Mutating a nanobody against an ascorbate-specific EIIA protein

The target was the EIIA component of the ascorbate-specific phosphotransferase system from Oceanotoga, possibly a single domain of it. Its binding site combined helices, strands and loops, with aromatic and aliphatic side chains set among polar and charged ones.

Target sequence: MSGKHYLEAVFLNEIIPLQNIKTNINAENWEQAVRISGELLLKNKSIKENYILKMIENVKKYGPYIVISPGIALAHAESSDDVLKNDISMIILKNGVKFGNKANDPVKIIISFSAKESKSHLKILSKLSEIMDNKDFYKKITNINKSEEIYTFINK

Starting nanobody: EVQLQASGGGLVQAGGSLRLSCAASGSNFSIPESAWYRQSPGKERELVAKSFKGTTSYADSVKGRFTISNDAAKNTVDLQMNSLKPEDTAVYYCNAKIILRFGRVRALMDVWGQGTQVTVSS

Computed backbone of the complex, before any changes:
């Protein structure tokens, strides 16, 4: 038997809330895209505004390490007092933006997350890694226009 | 999964030298930034030395006396401390910003080692 039992439990365990999924987003550049994605976490009171600044500063300082596969960025910063709750958001851009990662640019899918502790950080990374390892993930998500359909696809 | 282990502390006479070492262990990571901090009793933890992309920087109080260096082969970050003064007495902590690879996912994490005591006698 496979590990399907833990995946089936995901039906009742919401990975990304519907209100945290936005489609058809316009962003002029990667910095604006990261801000828009992070603002969903800020709206939920999951982070302080400085967390968004840290995410952007980290990309500038350490390079576009957050661009993790073709077309997908996973925006985050280290755990700190700027994180109030664990949370995850996703935006899908109308037009892709370049982060400076030649192998994976342009990016249309920005996932942002916050984690209060290192254990939560690793758990969130593990969940997201499993979702994104689906070879058709990018193509399916970018071809869906409605947040409700994306929500159903991700949280199945 | 990534752990930092600091060592090399001890008791030394003023004017002496110590070399602290911070060994990183674990798998599937890189270290774009490393640092040494120190904390004296009743004081806040302060940055002593930092290394980022081959560029080093130091607190004013240790410039010219301390040298941070990296050994990629041993996966260590060392702090050579020369001309030690009683005011250098503190618990020294190594710190690293790491990029952990988790499948295709990369995450920036902040990792701290256990402290190592340095005591400089008059």
């Amino acid at each position: 038997m496979s590990g399907k039992h833990y995946l089936e439990a995901v039906f009742l365990n919401e990975i990304i809330p519907l209100q945290n999924i936005k489609t058809n987003i316009n962003a002029e550049n990667w910095e604006q895209a990261v801000r828009i994605s992070g603002e969903l976490l800020l709206k939920n009171k999951s982070i302080k505004e400085n967390y968004i600044l840290k995410m952007i500063e980290n990309v500038k300082k350490y390079g576009p390490y957050i661009v993790i596969s073709p077309g997908i960025a996973l925006a985050h910063a280290e755990s700190s007092d700027d994180v109030l709750k664990n949370d995850i958001s996703m935006i899908i851009l109308k037009n892709g933006v370049k982060f400076g990662n030649k192998a994976n640019d342009p990016v249309k899918i920005i996932i942002s997350f916050s984690a209060k502790e290192s254990k939560s950080h690793l758990k969130i990374l593990s969940k997201l890694s499993e979702i994104m390892d689906n070879k058709d993930f990018y193509k399916k998500i970018t071809n869906i226009n409605k947040s409700e359909e994306i929500y159903t696809f991700i949280n199945k | 999964e990534v752990q930092l282990q600091a060592s090399g502390g001890g008791l030394v006479q003023a004017g002496g030298s110590l070399r602290l070492s911070c060994a990183a262990s674990g798998s599937n990571f890189s270290i774009p930034e490393s640092a040494w901090y120190r904390q004296s009793p009743g004081k806040e933890r302060e940055l002593v030395a930092k290394s980022f992309k081959g560029t080093t920087s130091y607190a004013d109080s240790v410039k010219g006396r301390f040298t941070i260096s990296n050994d990629a082969a041993k996966n260590t970050v060392d702090l050579q401390m020369n001309s030690l003064k009683p005011e250098d007495t503190a618990v020294y902590y190594c710190n690293a910003k790491i990029i952990l690879r988790f499948g295709r996912v990369r995450a920036l994490m902040d990792v701290w080692g256990q402290g190592t005591q340095v005591t400089v006698s008059s």

Residues are numbered sequentially along each chain, not by an antibody convention. Initially, the binder's CDR1 and CDR2 loops met target K61 and Y62, while CDR3 covered target Y65, H76, E78 and the helical stretch from L122 to S129. All structures and binding outcomes here are predictions, with no affinity measurements behind them. Each variant was made from, and compared with, the best design so far, called the incumbent.

1. The CDR3 mutation L108H was predicted to impair binding. Leucine had rested against target N58, Y62 and Y65, with its backbone hydrogen-bonded to target H76. The histidine variant could not be placed reliably on the target, so its contacts offered no explanation. The starting design remained the incumbent.

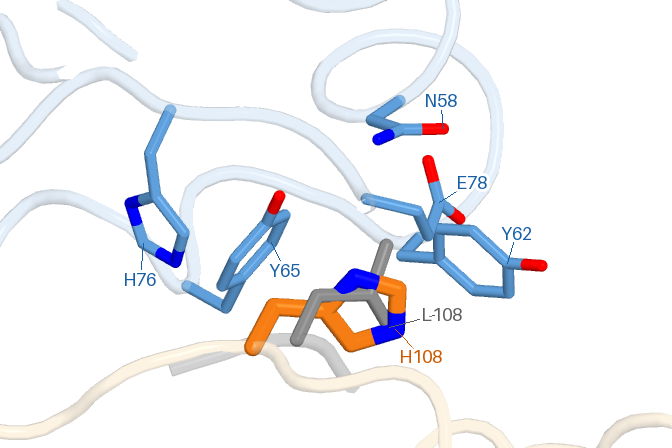
L108H beside target N58, Y62, Y65, H76 and E78, with the old side chain gray, the new one orange and target residues blue. The close-ups each come from a single predicted structure, whose polar contacts are dashed; a bond that most other predictions lack is treated as absent in the text.

2. With P32L, in CDR1, computed binding went up. Both proline and leucine touched target Y62, but the longer leucine may have fitted the ring better. Contacts also appeared in CDR3: binder V105 reached target I68 and L74, and binder R106 hydrogen-bonded to the backbone of target V67. Part of the benefit may therefore have been indirect. This variant became the incumbent.

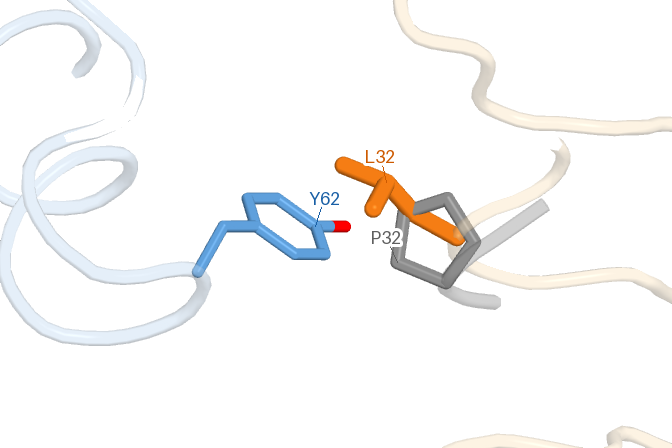
P32L beside target Y62.

3. F102V, in CDR3, was predicted to boost binding. Phenylalanine had lain across target L125, S126 and S129. Valine kept the L125 contact and formed a backbone hydrogen bond to S129, although binder V105 lost target L74. A smaller side chain may have let the loop's backbone settle against the helix. The mutation was carried forward.

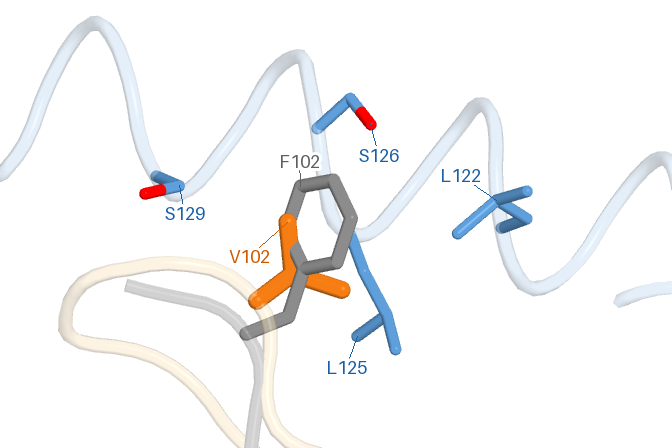
F102V with target L122, L125, S126 and S129.

4. The CDR3 mutation L100R was predicted to improve binding. Leucine had only grazed target L122 and L125. Arginine packed against both and hydrogen-bonded to target H121 and to the side chain and backbone of target S118. The backbone of binder L108 also gained a bond to H121. Arginine probably suited this patch because its long stem could cover the leucines while its tip reached polar partners. R100 joined the incumbent.

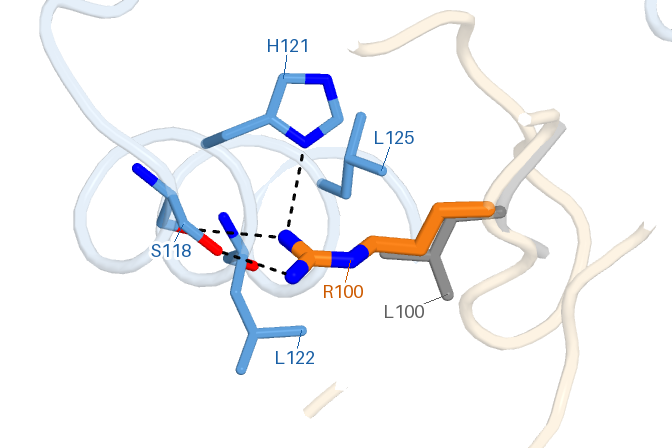
L100R with target S118, H121, L122 and L125.

5. R106M, in CDR3, sent computed binding sharply down. Arginine had hydrogen-bonded to the backbone of target Y65 and V67 and leaned on target I68. The variant adopted a different pose, with methionine against target S118, H121 and L122 and its backbone bonded to target H76. Methionine's side chain cannot donate hydrogen bonds, so the mutation probably removed an anchor. The incumbent stayed.

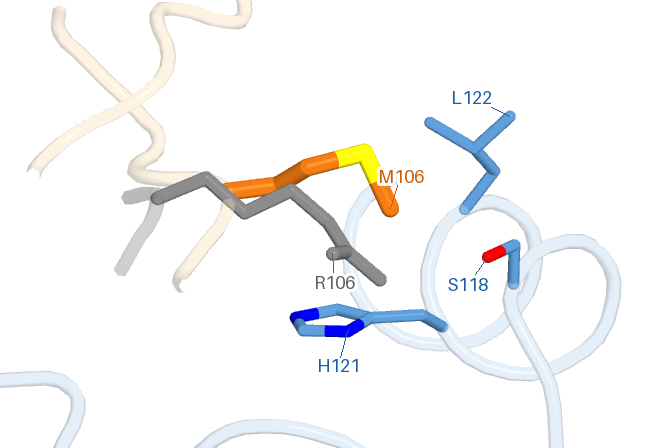
R106M near target S118, H121 and L122, with the old binder laid onto the new pose.

6. L108V, in CDR3, was predicted to diminish binding greatly. Leucine had contacted target Y62, Y65 and E78. Valine lost Y62, added packing against target H76 and A77, and kept the backbone bonds to target H76 and H121. Elsewhere, binder V102 lost target S126, and binder R104 lost a salt bridge to target D133. The shorter side chain, branched close to the backbone, may have distorted the loop. Leucine was retained.

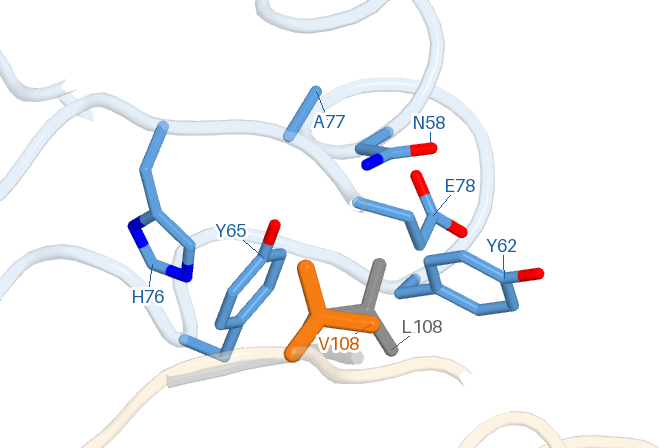
L108V among target N58, Y62, Y65, H76, A77 and E78.

7. After A107H, in CDR3, computed binding went down steeply. Alanine had nestled against target H76, F113 and L125, whereas histidine touched only L125. Binder V102 also lost target L125 and S126, and binder V105 lost target L128. A space suited to a methyl group was probably too tight for a ring. The variant was discarded.

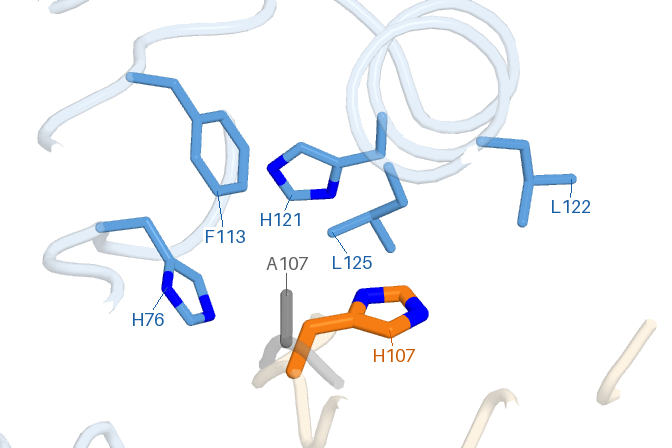
A107H with target H76, F113, H121, L122 and L125.

8. The CDR3 mutation D110E was predicted to improve binding. Both residues lay against target E78. Binder E33 gained packing against target Y62, while binder F52 lost target K61 and binder L108 lost Y62. These contacts did not clearly explain the gain, though the extra methylene may have let the neighboring negative charges move apart. The variant became the incumbent.

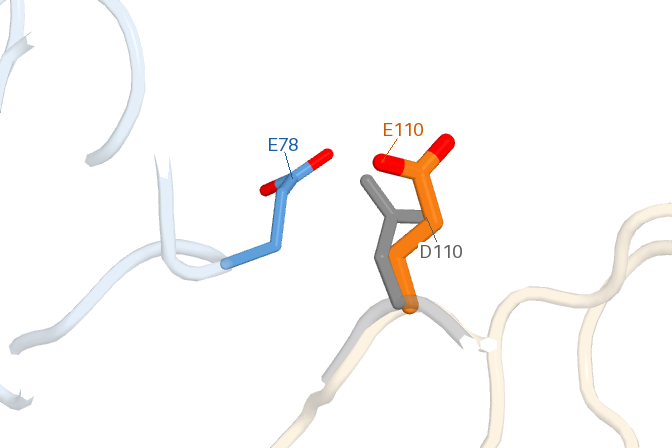
D110E beside target E78.

9. L108T, in CDR3, was predicted to impair binding. Threonine preserved leucine's contact with target Y65 and its backbone bonds to target H76 and H121, and added hydrogen bonds to H76 and target E78. Binder K97, however, came near the like-charged target K61. Polar groups must shed water to bond at an interface, and the new bonds may not have repaid that cost. The incumbent was unchanged.

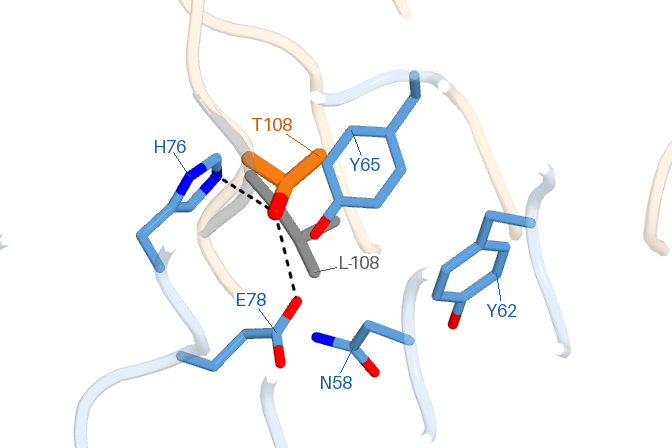
L108T with target N58, Y62, Y65, H76 and E78.

10. L32I, in CDR1, left computed binding about level. Isoleucine met target Y62 as leucine had. Binder F52 regained target K61 and binder L108 regained target Y62 and E78, while binder E33 lost its packing against Y62. Either isomer apparently supplied a suitable nonpolar surface, and L32 stayed.

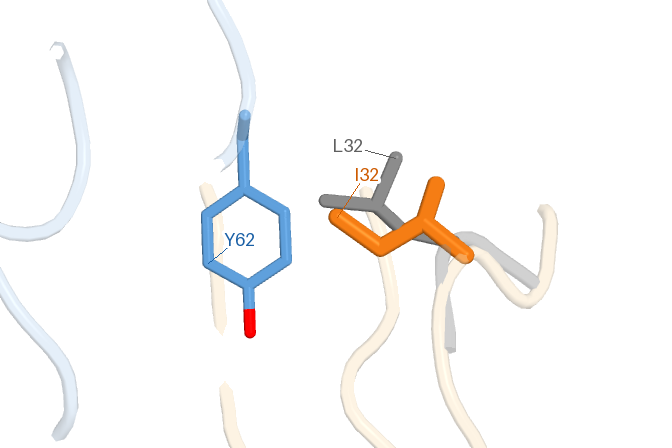
L32I beside target Y62.

11. The CDR3 mutation R106I was predicted to impair binding severely. Arginine had packed against target I68 and bonded to the backbone of target V67 and I68. Isoleucine instead made backbone hydrogen bonds to target H76 and H121, and binder R100 and framework residue E1 lost their bonds to target S118. As with methionine, a nonpolar side chain seemed unable to replace arginine's hold on the target loop. R106 was kept.

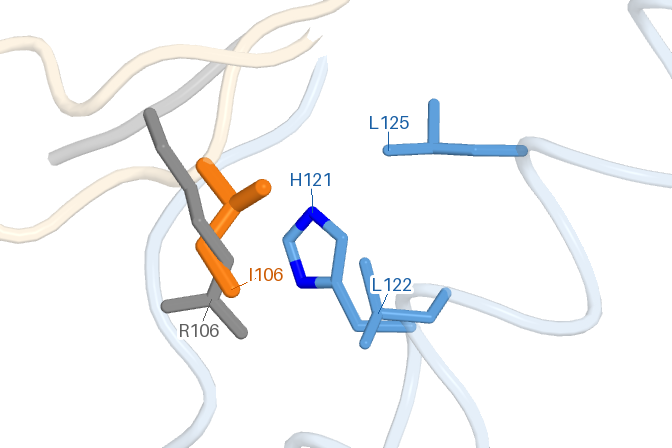
R106I near target H121, L122 and L125, with the old binder laid onto the new pose.

12. With V105W, in CDR3, computed binding went far down. Valine had fitted among target I68, L125, L128 and S129. Tryptophan kept I68 and S129 but exchanged the two leucines for target L74 and M132. Among other shifts, binder E1 lost its bond to target S118, and binder R100 lost its bond to that residue's backbone. The bulky ring may have displaced the loop along the helix. The incumbent stood.

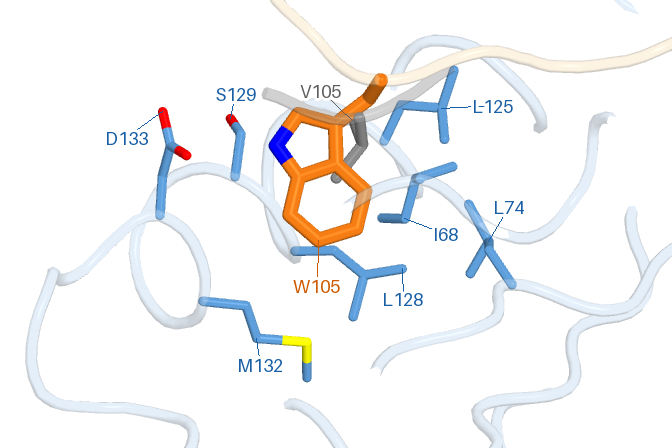
V105W among target I68, L74, L125, L128, S129, M132 and D133.

13. L108N, in CDR3, was predicted to diminish binding. Asparagine retained leucine's packing and backbone bonds and added hydrogen bonds to target Y65, H76 and E78. Meanwhile, binder K97 lost its salt bridge to E78 and approached target K61. As with threonine, extra hydrogen bonds did not compensate, suggesting that leucine's shape and nonpolar character mattered more. The mutation was dropped.

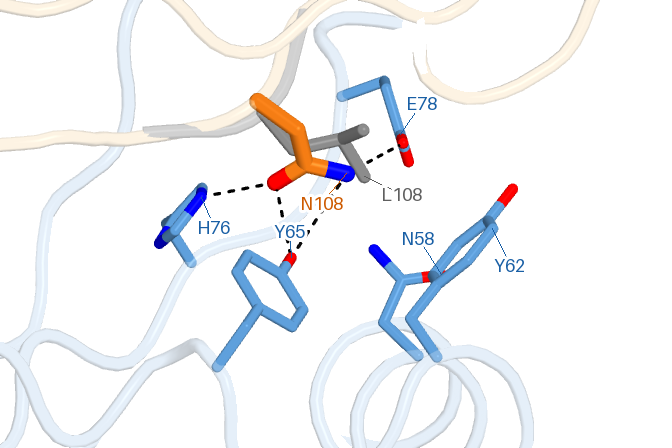
L108N with target N58, Y62, Y65, H76 and E78.

14. R100L restored the original CDR3 residue, and computed binding went down. Leucine touched only target L122, giving up arginine's hydrogen bonds to target S118 and H121 and its packing against H121 and L125. Binder A107 also lost target F113. The reversal supported arginine's value in a background that now included E110, and R100 remained.

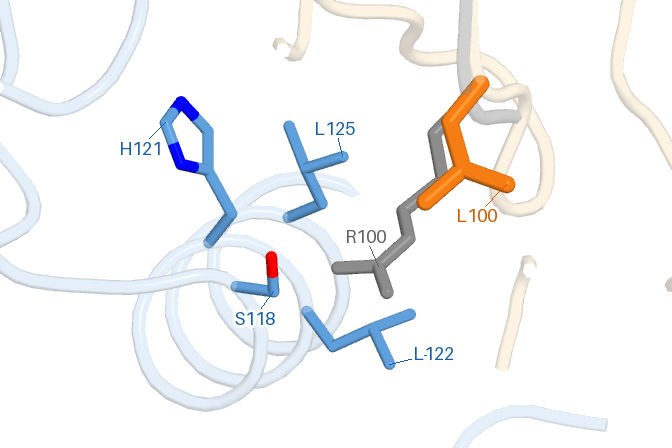
R100L with target S118, H121, L122 and L125.

15. The CDR3 mutation R104S made little difference to computed binding. Arginine had merely brushed target I68, S129, M132, D133 and K135. Serine bonded to D133 through both side chain and backbone, but losses elsewhere included the bond from binder V102 to S129 and the contact of binder V105 with I68. Gains and losses may have cancelled, and the incumbent kept R104.

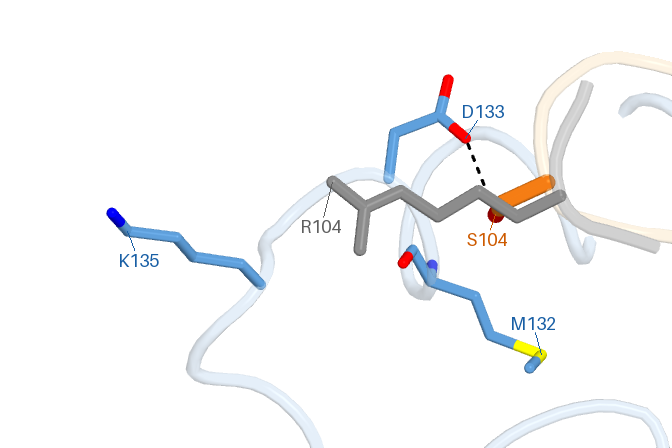
R104S beside target M132, D133 and K135.

16. With K97R, in CDR3, computed binding was essentially unchanged. Lysine had packed against target E78 and formed a salt bridge with it. Arginine kept the bridge and traded the packing for hydrogen bonds to target N58 and Y62. The shared positive charge may have been what counted. K97 was retained.

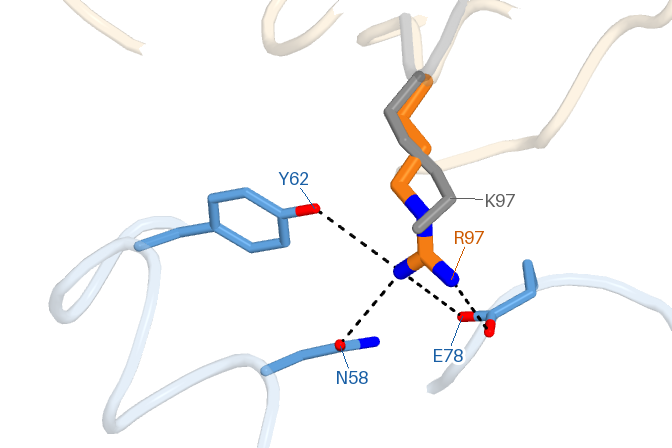
K97R with target N58, Y62 and E78.

The best design overall was variant 8, carrying P32L, L100R, F102V and D110E. Its computed binding was far above that of the starting nanobody, and its interface was modelled with confidence.

Final nanobody: EVQLQASGGGLVQAGGSLRLSCAASGSNFSILESAWYRQSPGKERELVAKSFKGTTSYADSVKGRFTISNDAAKNTVDLQMNSLKPEDTAVYYCNAKIIRRVGRVRALMEVWGQGTQVTVSS

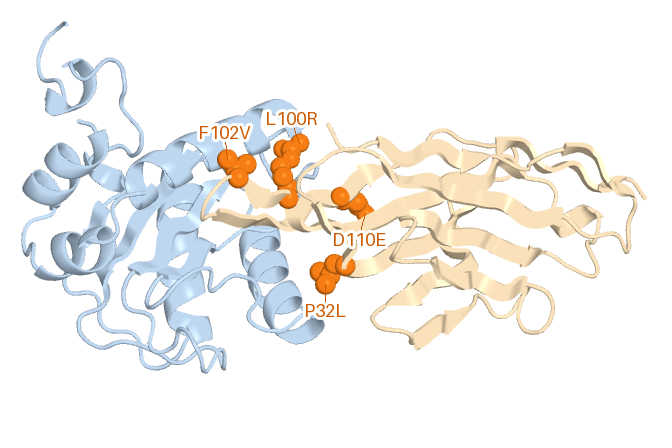
The final complex, with the target pale blue, the binder pale orange and the side chains that differ from the start shown as orange spheres.

Against this target, the predictions favored an interface carried mainly by CDR3 and anchored by two arginines. Binder R100 bonded to target S118 and H121 while covering the nearby leucines, and binder R106 held the backbone of target V67 and I68. Compact nonpolar residues suited the surface around target L125: valine at binder positions 102 and 105, and alanine at 107. Leucine at binder position 108, against target Y65, outperformed every replacement tried. Beside target E78, glutamate was preferred to aspartate at binder position 110, and either lysine or arginine served at 97. In CDR1, leucine or isoleucine at position 32 suited target Y62, while CDR3 position 104 accepted arginine or serine. The predictions argued against nonpolar replacements for the two anchoring arginines, rings at binder positions 102, 105 and 107, and shorter or polar residues at 108, even when these added hydrogen bonds.